# An antibody Fv against the centipede toxin Sa1a

The surface we are looking at is a set of strands and the loops beside them. One loop offers a proline and a methionine, while the strands present arginines, aspartates and asparagines. It belongs to U-scoloptoxin(05)-Sa1a from Scolopendra alternans, and our binder is an antibody Fv.

Here is the target: LKCVICDSPMGNYDCKTTYPAATECPGSSNNYCYKRETFASNGNLDQIRRNCNPVAASSKACKDLENGAKICEYSCNTDGCNSVAGMEPTRAVYFIAILMLTFYTFIRL

And here is the starting design: VH: QVQLQESGPGLVKPSETLSLTCTVSGFSVTSYGAHWVRQAPGKGLEWLGVIGVNGKTYYNTPFTSRLTISVDTSKNQFSLKLSSVTAADTAVYYCARLQQFAFDHWGQGTLVTVSS VL: EIVLTQSPDFQSVTPKEKVTITCRASQSINNYLHWYQQKPDQSPKLLIKHAATSHSGIPSRFSGSGSGTDFTLTINSLEAEDAATYYCQQYYAYTITFGQGTKLEIK

Predicted structure:
Amino acid sequence: LKCVICDSPMGNYDCKTTYPAATECPGSSNNYCYKRETFASNGNLDQIRRNCNPVAASSKACKDLENGAKICEYSCNTDGCNSVAGMEPTRAVYFIAILMLTFYTFIRL
Amino acid sequence: QVQLQESGPGLVKPSETLSLTCTVSGFSVTSYGAHWVRQAPGKGLEWLGVIGVNGKTYYNTPFTSRLTISVDTSKNQFSLKLSSVTAADTAVYYCARLQQFAFDHWGQGTLVTVSS
Amino acid sequence: EIVLTQSPDFQSVTPKEKVTITCRASQSINNYLHWYQQKPDQSPKLLIKHAATSHSGIPSRFSGSGSGTDFTLTINSLEAEDAATYYCQQYYAYTITFGQGTKLEIK
């Protein structure tokens, strides 16, 4: 299983809009890709982490904390699924459309 | 080679501000953030905080009112300031790089003594 | 705050023996734990990542195991150069914490 691995501010990426390519999870027990977002009481994103995880996240969307902060956890079990780019249907449609256009022009030549 | 090196005054008076610099080579401070960790003589390791590549900081709870971590991109340096120091702040101070959630590179450390 | 409690605090050990050091977390941290070695007057050195993955260049006699709350560092045939203090570190929470350390001395 390959997952995106990063953390802001703890790691070397902003991890929201810029993050590394998915890489093979360490060990044999990491069955899920994982994302955790933590929001301050004012609603601003404080931390975002993407990693491998041995267990699925809760099916509940988010948990409110006593200090007014909020934690949202997500999991999935396909390669690179914890990336934002893989969840953008508009990008996928655009990429497919470009491939079909170049394929059609190649055939006619 | 990735290298980090701490520098600054080895002696600081109580109630003053401890100020340290971490000079890095083998990577750019625009590509990696830095963590600061300290160790009192004969004691364990204590994580102080981090500055990320986007300039965002996060401090360990006991230090939120006294700690400032910053970056100087023109000098390829990180800085630490700890205000209102006491003898309890006497420690070896390390800067370290985090990769895949592990501290894979550490500075050599610099001892700071807080004494009258 | 996630507290990591190591056992033992100190151990006098004989070369060639198997040594086991434990780290217990105050809550489940999945496999989000690293092990470090620190020799006197030196910076910490990364040994084991993610509970069980050896860092590059680490001798094969070092291994890690565990998940959840109970973690183990094992040295399978101790060498004299392994006399050091060993720390576990969790990265599950925002605030990184270390165990109190386990000091190994050679008999």

All the structures and binding effects we discuss are computed, and however plausible they look, none has been measured. Binder residues always carry VH or VL, and unlabelled residues are the target's. Numbering runs sequentially along each chain.

At the start, VH His35, VH Trp47, VH Val50, VH Leu98 and VL Ile96 surround Met10. VH Phe101 lies across Ile5, Asp7, Arg49 and Asn51, and VH Lys56 forms a salt bridge with Asp46. Each step edits the best design so far.

## CDR-H3 and its neighbours

Step 1 combines VH Y32S, VH F101W and VL N30Y, and ranks about level with the start. The tryptophan keeps the phenylalanine's partners, reaches Cys6 and Met10, and hydrogen-bonds to Asp7. VL Tyr30 trades a hydrogen bond to Asn53 for one to Glu73. But VH Ser32 loses Asn12, and as the pose shifts, VH His35 and VH Trp47 leave Met10. Gains and losses may cancel, and we keep the start.

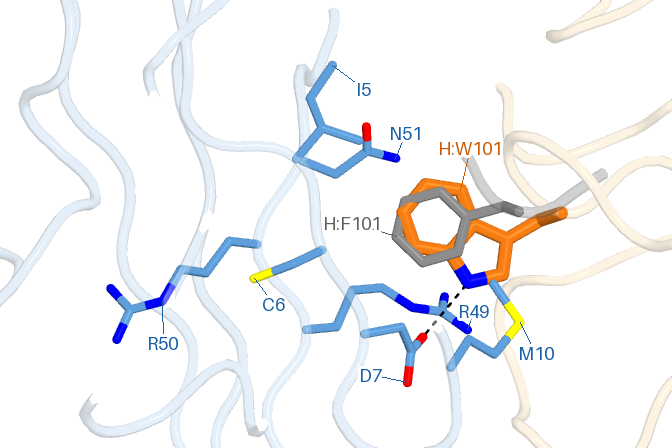
VH F101W near Asp7, Met10 and Arg49, with the old side chain gray, the new one orange and the target's residues blue. Dashes in these pictures mark polar contacts in a single prediction; the description keeps to bonds found in a majority of the models.

Step 2, with VH L98Q, VL N30I and VL Y92D, ranks lower. The aspartate gains a salt bridge to Arg36, but the isoleucine cannot keep the hydrogen bond to Asn53, and the glutamine only grazes Met10. The pose moves, and VH His35 also loses Met10. Poorer enclosure of the methionine is one possible cause.

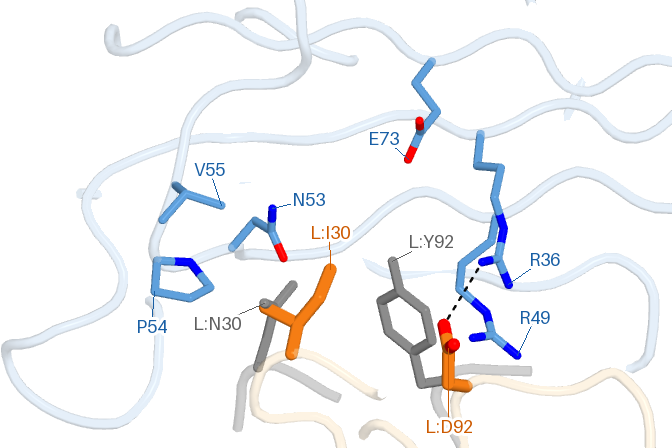
VL Y92D and VL N30I near Arg36, Arg49, Asn53 and Pro54.

In step 3, VH G52N, VH A102Y and VL S54L together are expected to hurt. Only the asparagine makes steady target contact: where glycine brushed Pro9, it bonds to the Ser8 backbone and rests against Gly11. Meanwhile VH Asn54 loses Ser8, VH Lys56 loses Leu45 and VH Trp47 loses Met10.

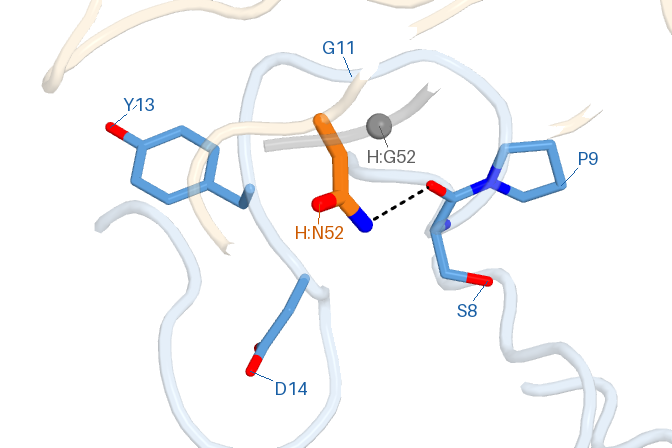
VH G52N beside Ser8, Pro9 and Gly11.

Step 4 makes one edit, VH F101K, and ranks far lower. The ring used to span Ile5, Asp7, Arg49 and Asn51, whereas the lysine variant cannot be placed reliably on the target. A positive charge beside Arg49 may be the trouble.

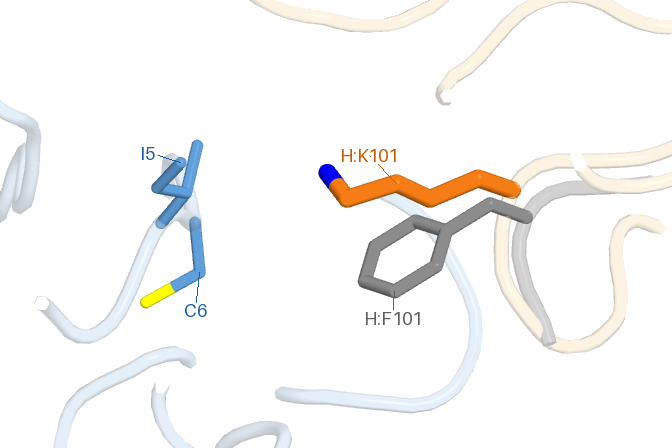
VH F101K with Ile5 and Cys6, the old binder laid onto the new pose.

Step 5, VH Q99G, is expected to help. Neither residue contacts the target steadily, but the pose shifts. VH Tyr58 meets Pro9, VL Tyr32 meets Arg49, and VH Phe101 reaches Met10 as VH His35 and VH Trp47 release it. Glycine perhaps lets CDR-H3 settle differently. We carry this edit forward.

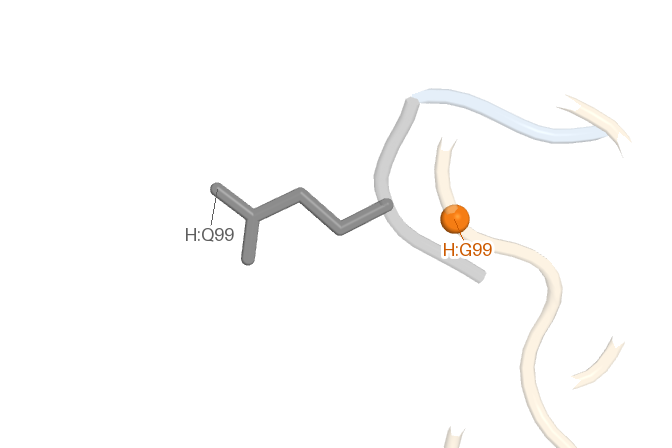
VH Q99G, with no target residue near enough to draw.

## Around the Met10 and Pro26 loops

Step 6 brings VH G33A, VH N54K and VL I96L, and ranks below the best design so far. All three positions had little or no contact. Now the alanine touches Gly11, the lysine forms a salt bridge with Asp14, and the leucine meets Met10. Elsewhere VH Phe101 loses Met10, and VL Tyr32 loses Arg49 and Asn51. These contacts single out no culprit.

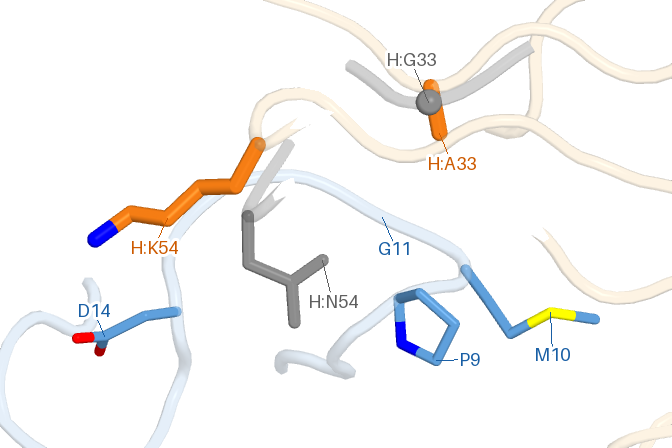
VH G33A and VH N54K near Met10, Gly11 and Asp14.

With VH S31L, VH Y58I and VH F101N, step 7 leaves the ranking about unchanged. The asparagine gives up most of the ring's packing, only skimming Arg49 and Asn51. In possible compensation, VH Leu31 makes a backbone hydrogen bond with Tyr13, and VH Ile58 adds Met10 and Gln47, though it drops a bond to Asp46. So the ring can be spared in this company, but we keep none of these edits.

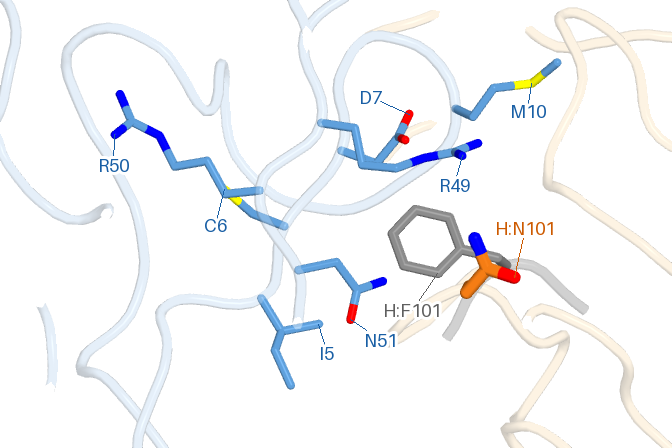
VH F101N among Asp7, Met10, Arg49 and Asn51.

Step 8 tries VL T53V alone and ranks about the same. Threonine had no steady partner, while valine rests on Pro26. That is a reasonable nonpolar pairing, but it brings no clear predicted gain, and the threonine stays.

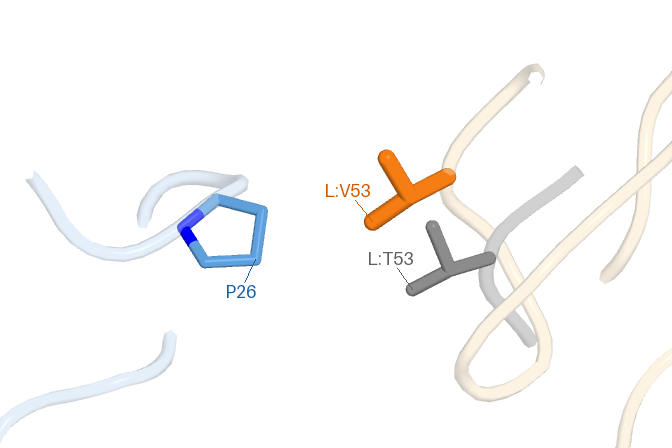
VL T53V next to Pro26.

Step 9 joins VH A34L, VH N54K and VL A52D, and ranks higher. None of the old residues held the target steadily. The longer lysine reaches the oppositely charged Asp14, the aspartate lightly brushes Gly27 and Ser28, and the leucine makes no steady contact. VH His35 and VH Trp47 return to Met10. We keep all three edits, though the lysine, also present in step 6, cannot claim the credit alone.

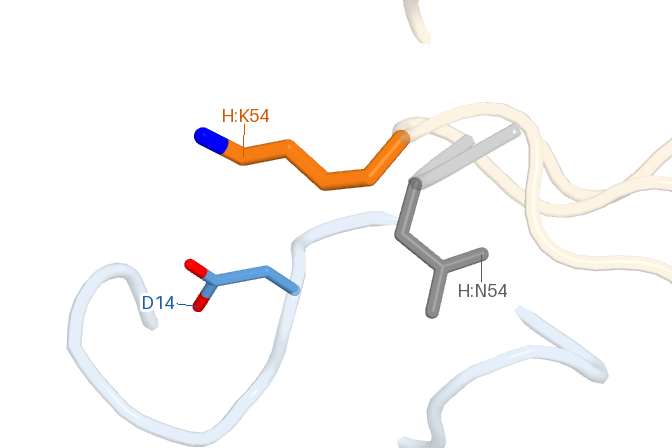
VH N54K beside Asp14.

Step 10 adds VH L98V, VL T53V and VL I96L, a set expected to help. VH Val98 sits against Gly11, where leucine sat against Met10, and VL Leu96 maintains the contact with Met10. VL Val53 exchanges the threonine's recently acquired bond to the Gly27 backbone for packing against Pro26, and VL Asp52 gains a hydrogen bond to Ser28. A closer nonpolar fit is plausible, though no edit is isolated here. All three go forward.

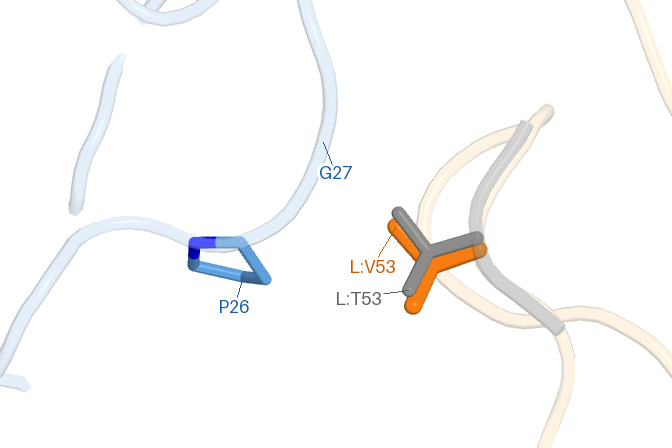
VL T53V with Pro26 and Gly27.

## The VH loops facing Asn12

Step 11, made of VH T30S, VH G99K and VH A102Y, ranks lower. These positions had no steady target contact, and now only the lysine just reaches Asn12. VH Gln100 gains Ile5 and Asn12, while VL Asn31 loses Pro54. The contacts explain little, although a cost for losing the glycine would fit step 5.

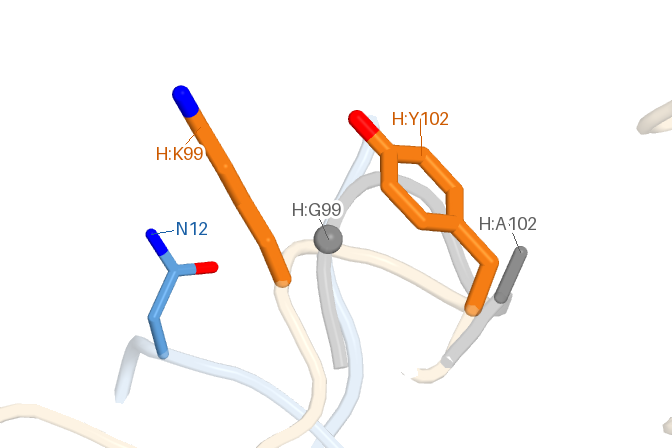
VH G99K and VH A102Y, shown with Asn12.

In step 12, VH G52F alone is expected to hurt a great deal. Glycine hardly met Pro9, while the ring presses against Pro9, Asn12, Tyr13 and Asp14. The pose shifts, VH Lys54 leaves Asp14, and VH Lys56 loses its salt bridge to Asp46. The added bulk seems to push its neighbours out of place.

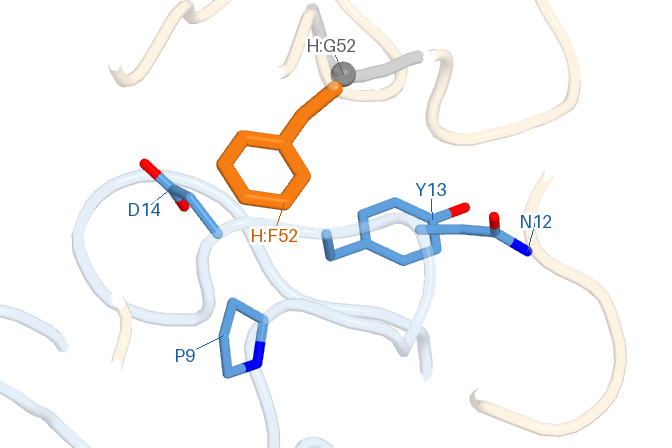
VH G52F with Pro9, Asn12, Tyr13 and Asp14, the old binder laid onto the new pose.

## The strand face and CDR-H2

Step 13 combines VH T30S, VH G52N and VL Y92D, and ranks lower. The serine stays clear of the target, and the asparagine again finds Ser8 and Gly11. The aspartate keeps the tyrosine's backbone bonds to Arg36 and Arg49 and adds salt bridges to both. Yet packing is lost between VH Lys56 and Asp46, VH Phe101 and Arg49, and VL Tyr94 and Gln47, which may outweigh the charge pairing.

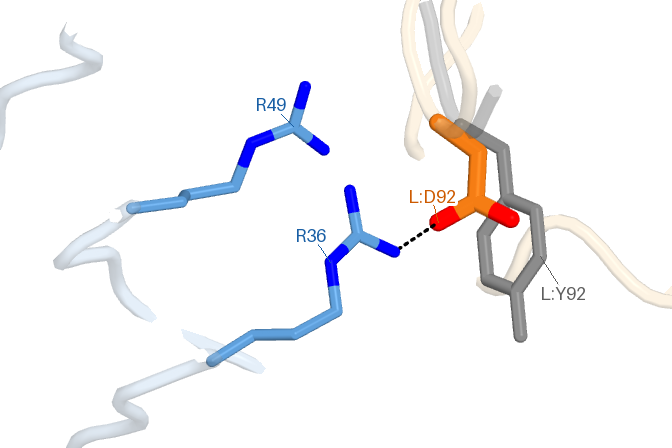
VL Y92D facing Arg36 and Arg49.

The edits of step 14, VH G33T, VH V53L and VL Y32W, are expected to hurt. The threonine touches Met10 but lacks glycine's backbone bond to Gly11, and the leucine swaps Tyr13 for Gly11. The tryptophan covers Tyr34, Arg49 and Asn51, giving up tyrosine's bonds to Cys52 and Asn53. Trading hydrogen bonds for bulk may be a poor exchange here.

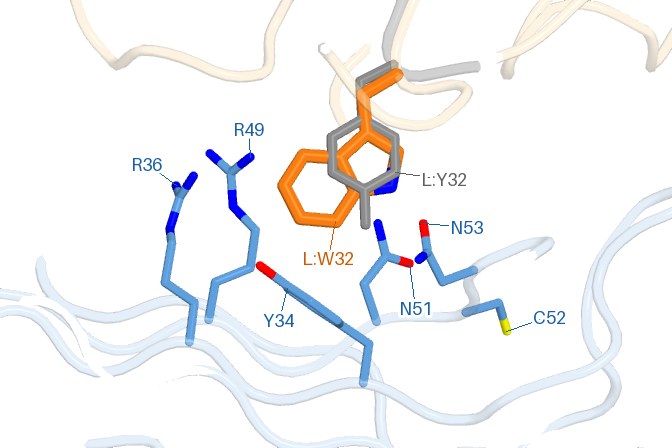
VL Y32W among Tyr34, Arg49, Asn51, Cys52 and Asn53.

Step 15, VL Y94V, makes little difference to the ranking. Tyrosine bonded to Asp7 and lay against Pro9, Met10 and Gln47, while valine retains only Gln47. VH Phe101 and VL Tyr91 now reach Met10, perhaps filling the gap. The tyrosine stays.

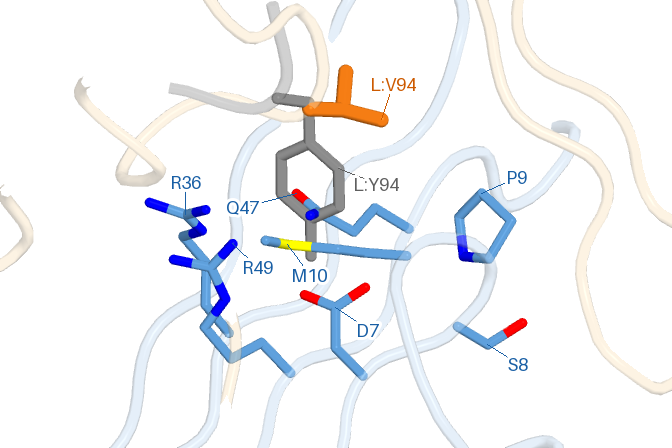
VL Y94V near Asp7, Pro9, Met10 and Gln47.

Step 16 takes VH G52N by itself, and it ranks far lower. The faint touch on Pro9 again gives way to contacts with Ser8 and Gly11, while VH Lys56 loses its packing against Asp46 and VH Phe101 loses Arg49. Since both a polar and an aromatic replacement fare badly, this position probably needs glycine's small size or backbone freedom.

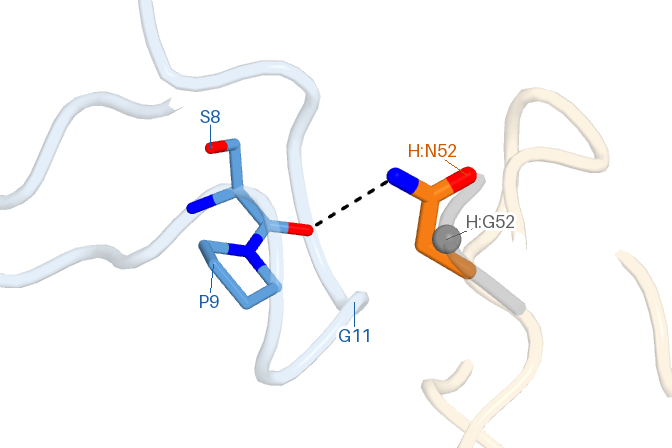
VH G52N with Ser8, Pro9 and Gly11.

With VL N30I, step 17 ranks about level. Isoleucine keeps the contact with Pro54 and loses the hydrogen bond to Asn53, against which VL Tyr32 now packs. That bond appears dispensable, but the edit is not carried forward.

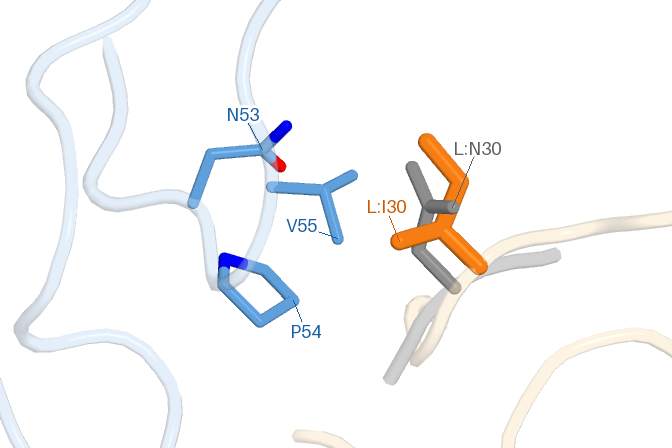
VL N30I beside Asn53, Pro54 and Val55.

## The whole interface

The best design overall comes from step 10. It carries VH A34L, N54K, L98V and Q99G, together with VL A52D, T53V and I96L. It ranks far higher than the start, and its interface is predicted with moderate confidence.

Here is its sequence: VH: QVQLQESGPGLVKPSETLSLTCTVSGFSVTSYGLHWVRQAPGKGLEWLGVIGVKGKTYYNTPFTSRLTISVDTSKNQFSLKLSSVTAADTAVYYCARVGQFAFDHWGQGTLVTVSS VL: EIVLTQSPDFQSVTPKEKVTITCRASQSINNYLHWYQQKPDQSPKLLIKHADVSHSGIPSRFSGSGSGTDFTLTINSLEAEDAATYYCQQYYAYTLTFGQGTKLEIK

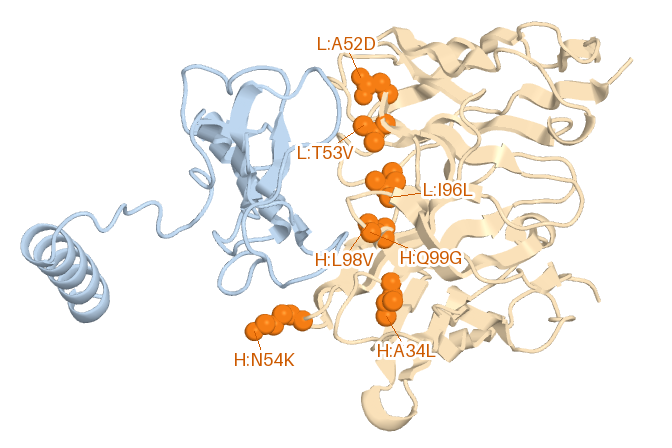
The final complex, with the target pale blue, the binder pale orange and the side chains that differ from the start as orange spheres.

So what does this target want? The predictions favor a largely nonpolar pocket for Met10, built from VH His35, VH Trp47, VH Val50 and VL Leu96. On the strands, the favored design pairs VH Lys56 with Asp46, bonds VL Tyr32 to Cys52 and Asn53, and offers the CDR-L3 backbone to Arg36 and Arg49. VH Phe101 covers Arg49 and Asn51, though tryptophan or asparagine is tolerated there alongside other edits.

Around that core, the predictions favor glycine at VH 52 and VH 99. As parts of combined edits, they also favor lysine at VH 54 beside Asp14, aspartate at VL 52 beside Ser28, and compact valines at VH 98 and VL 53 against Gly11 and Pro26.

They argue most clearly against a larger residue at VH 52 and against lysine at VH 101. More tentatively, they discourage enlarging VH Gly33 or putting aspartate at VL 92. When an edit offers a new contact, check what its neighbours give up.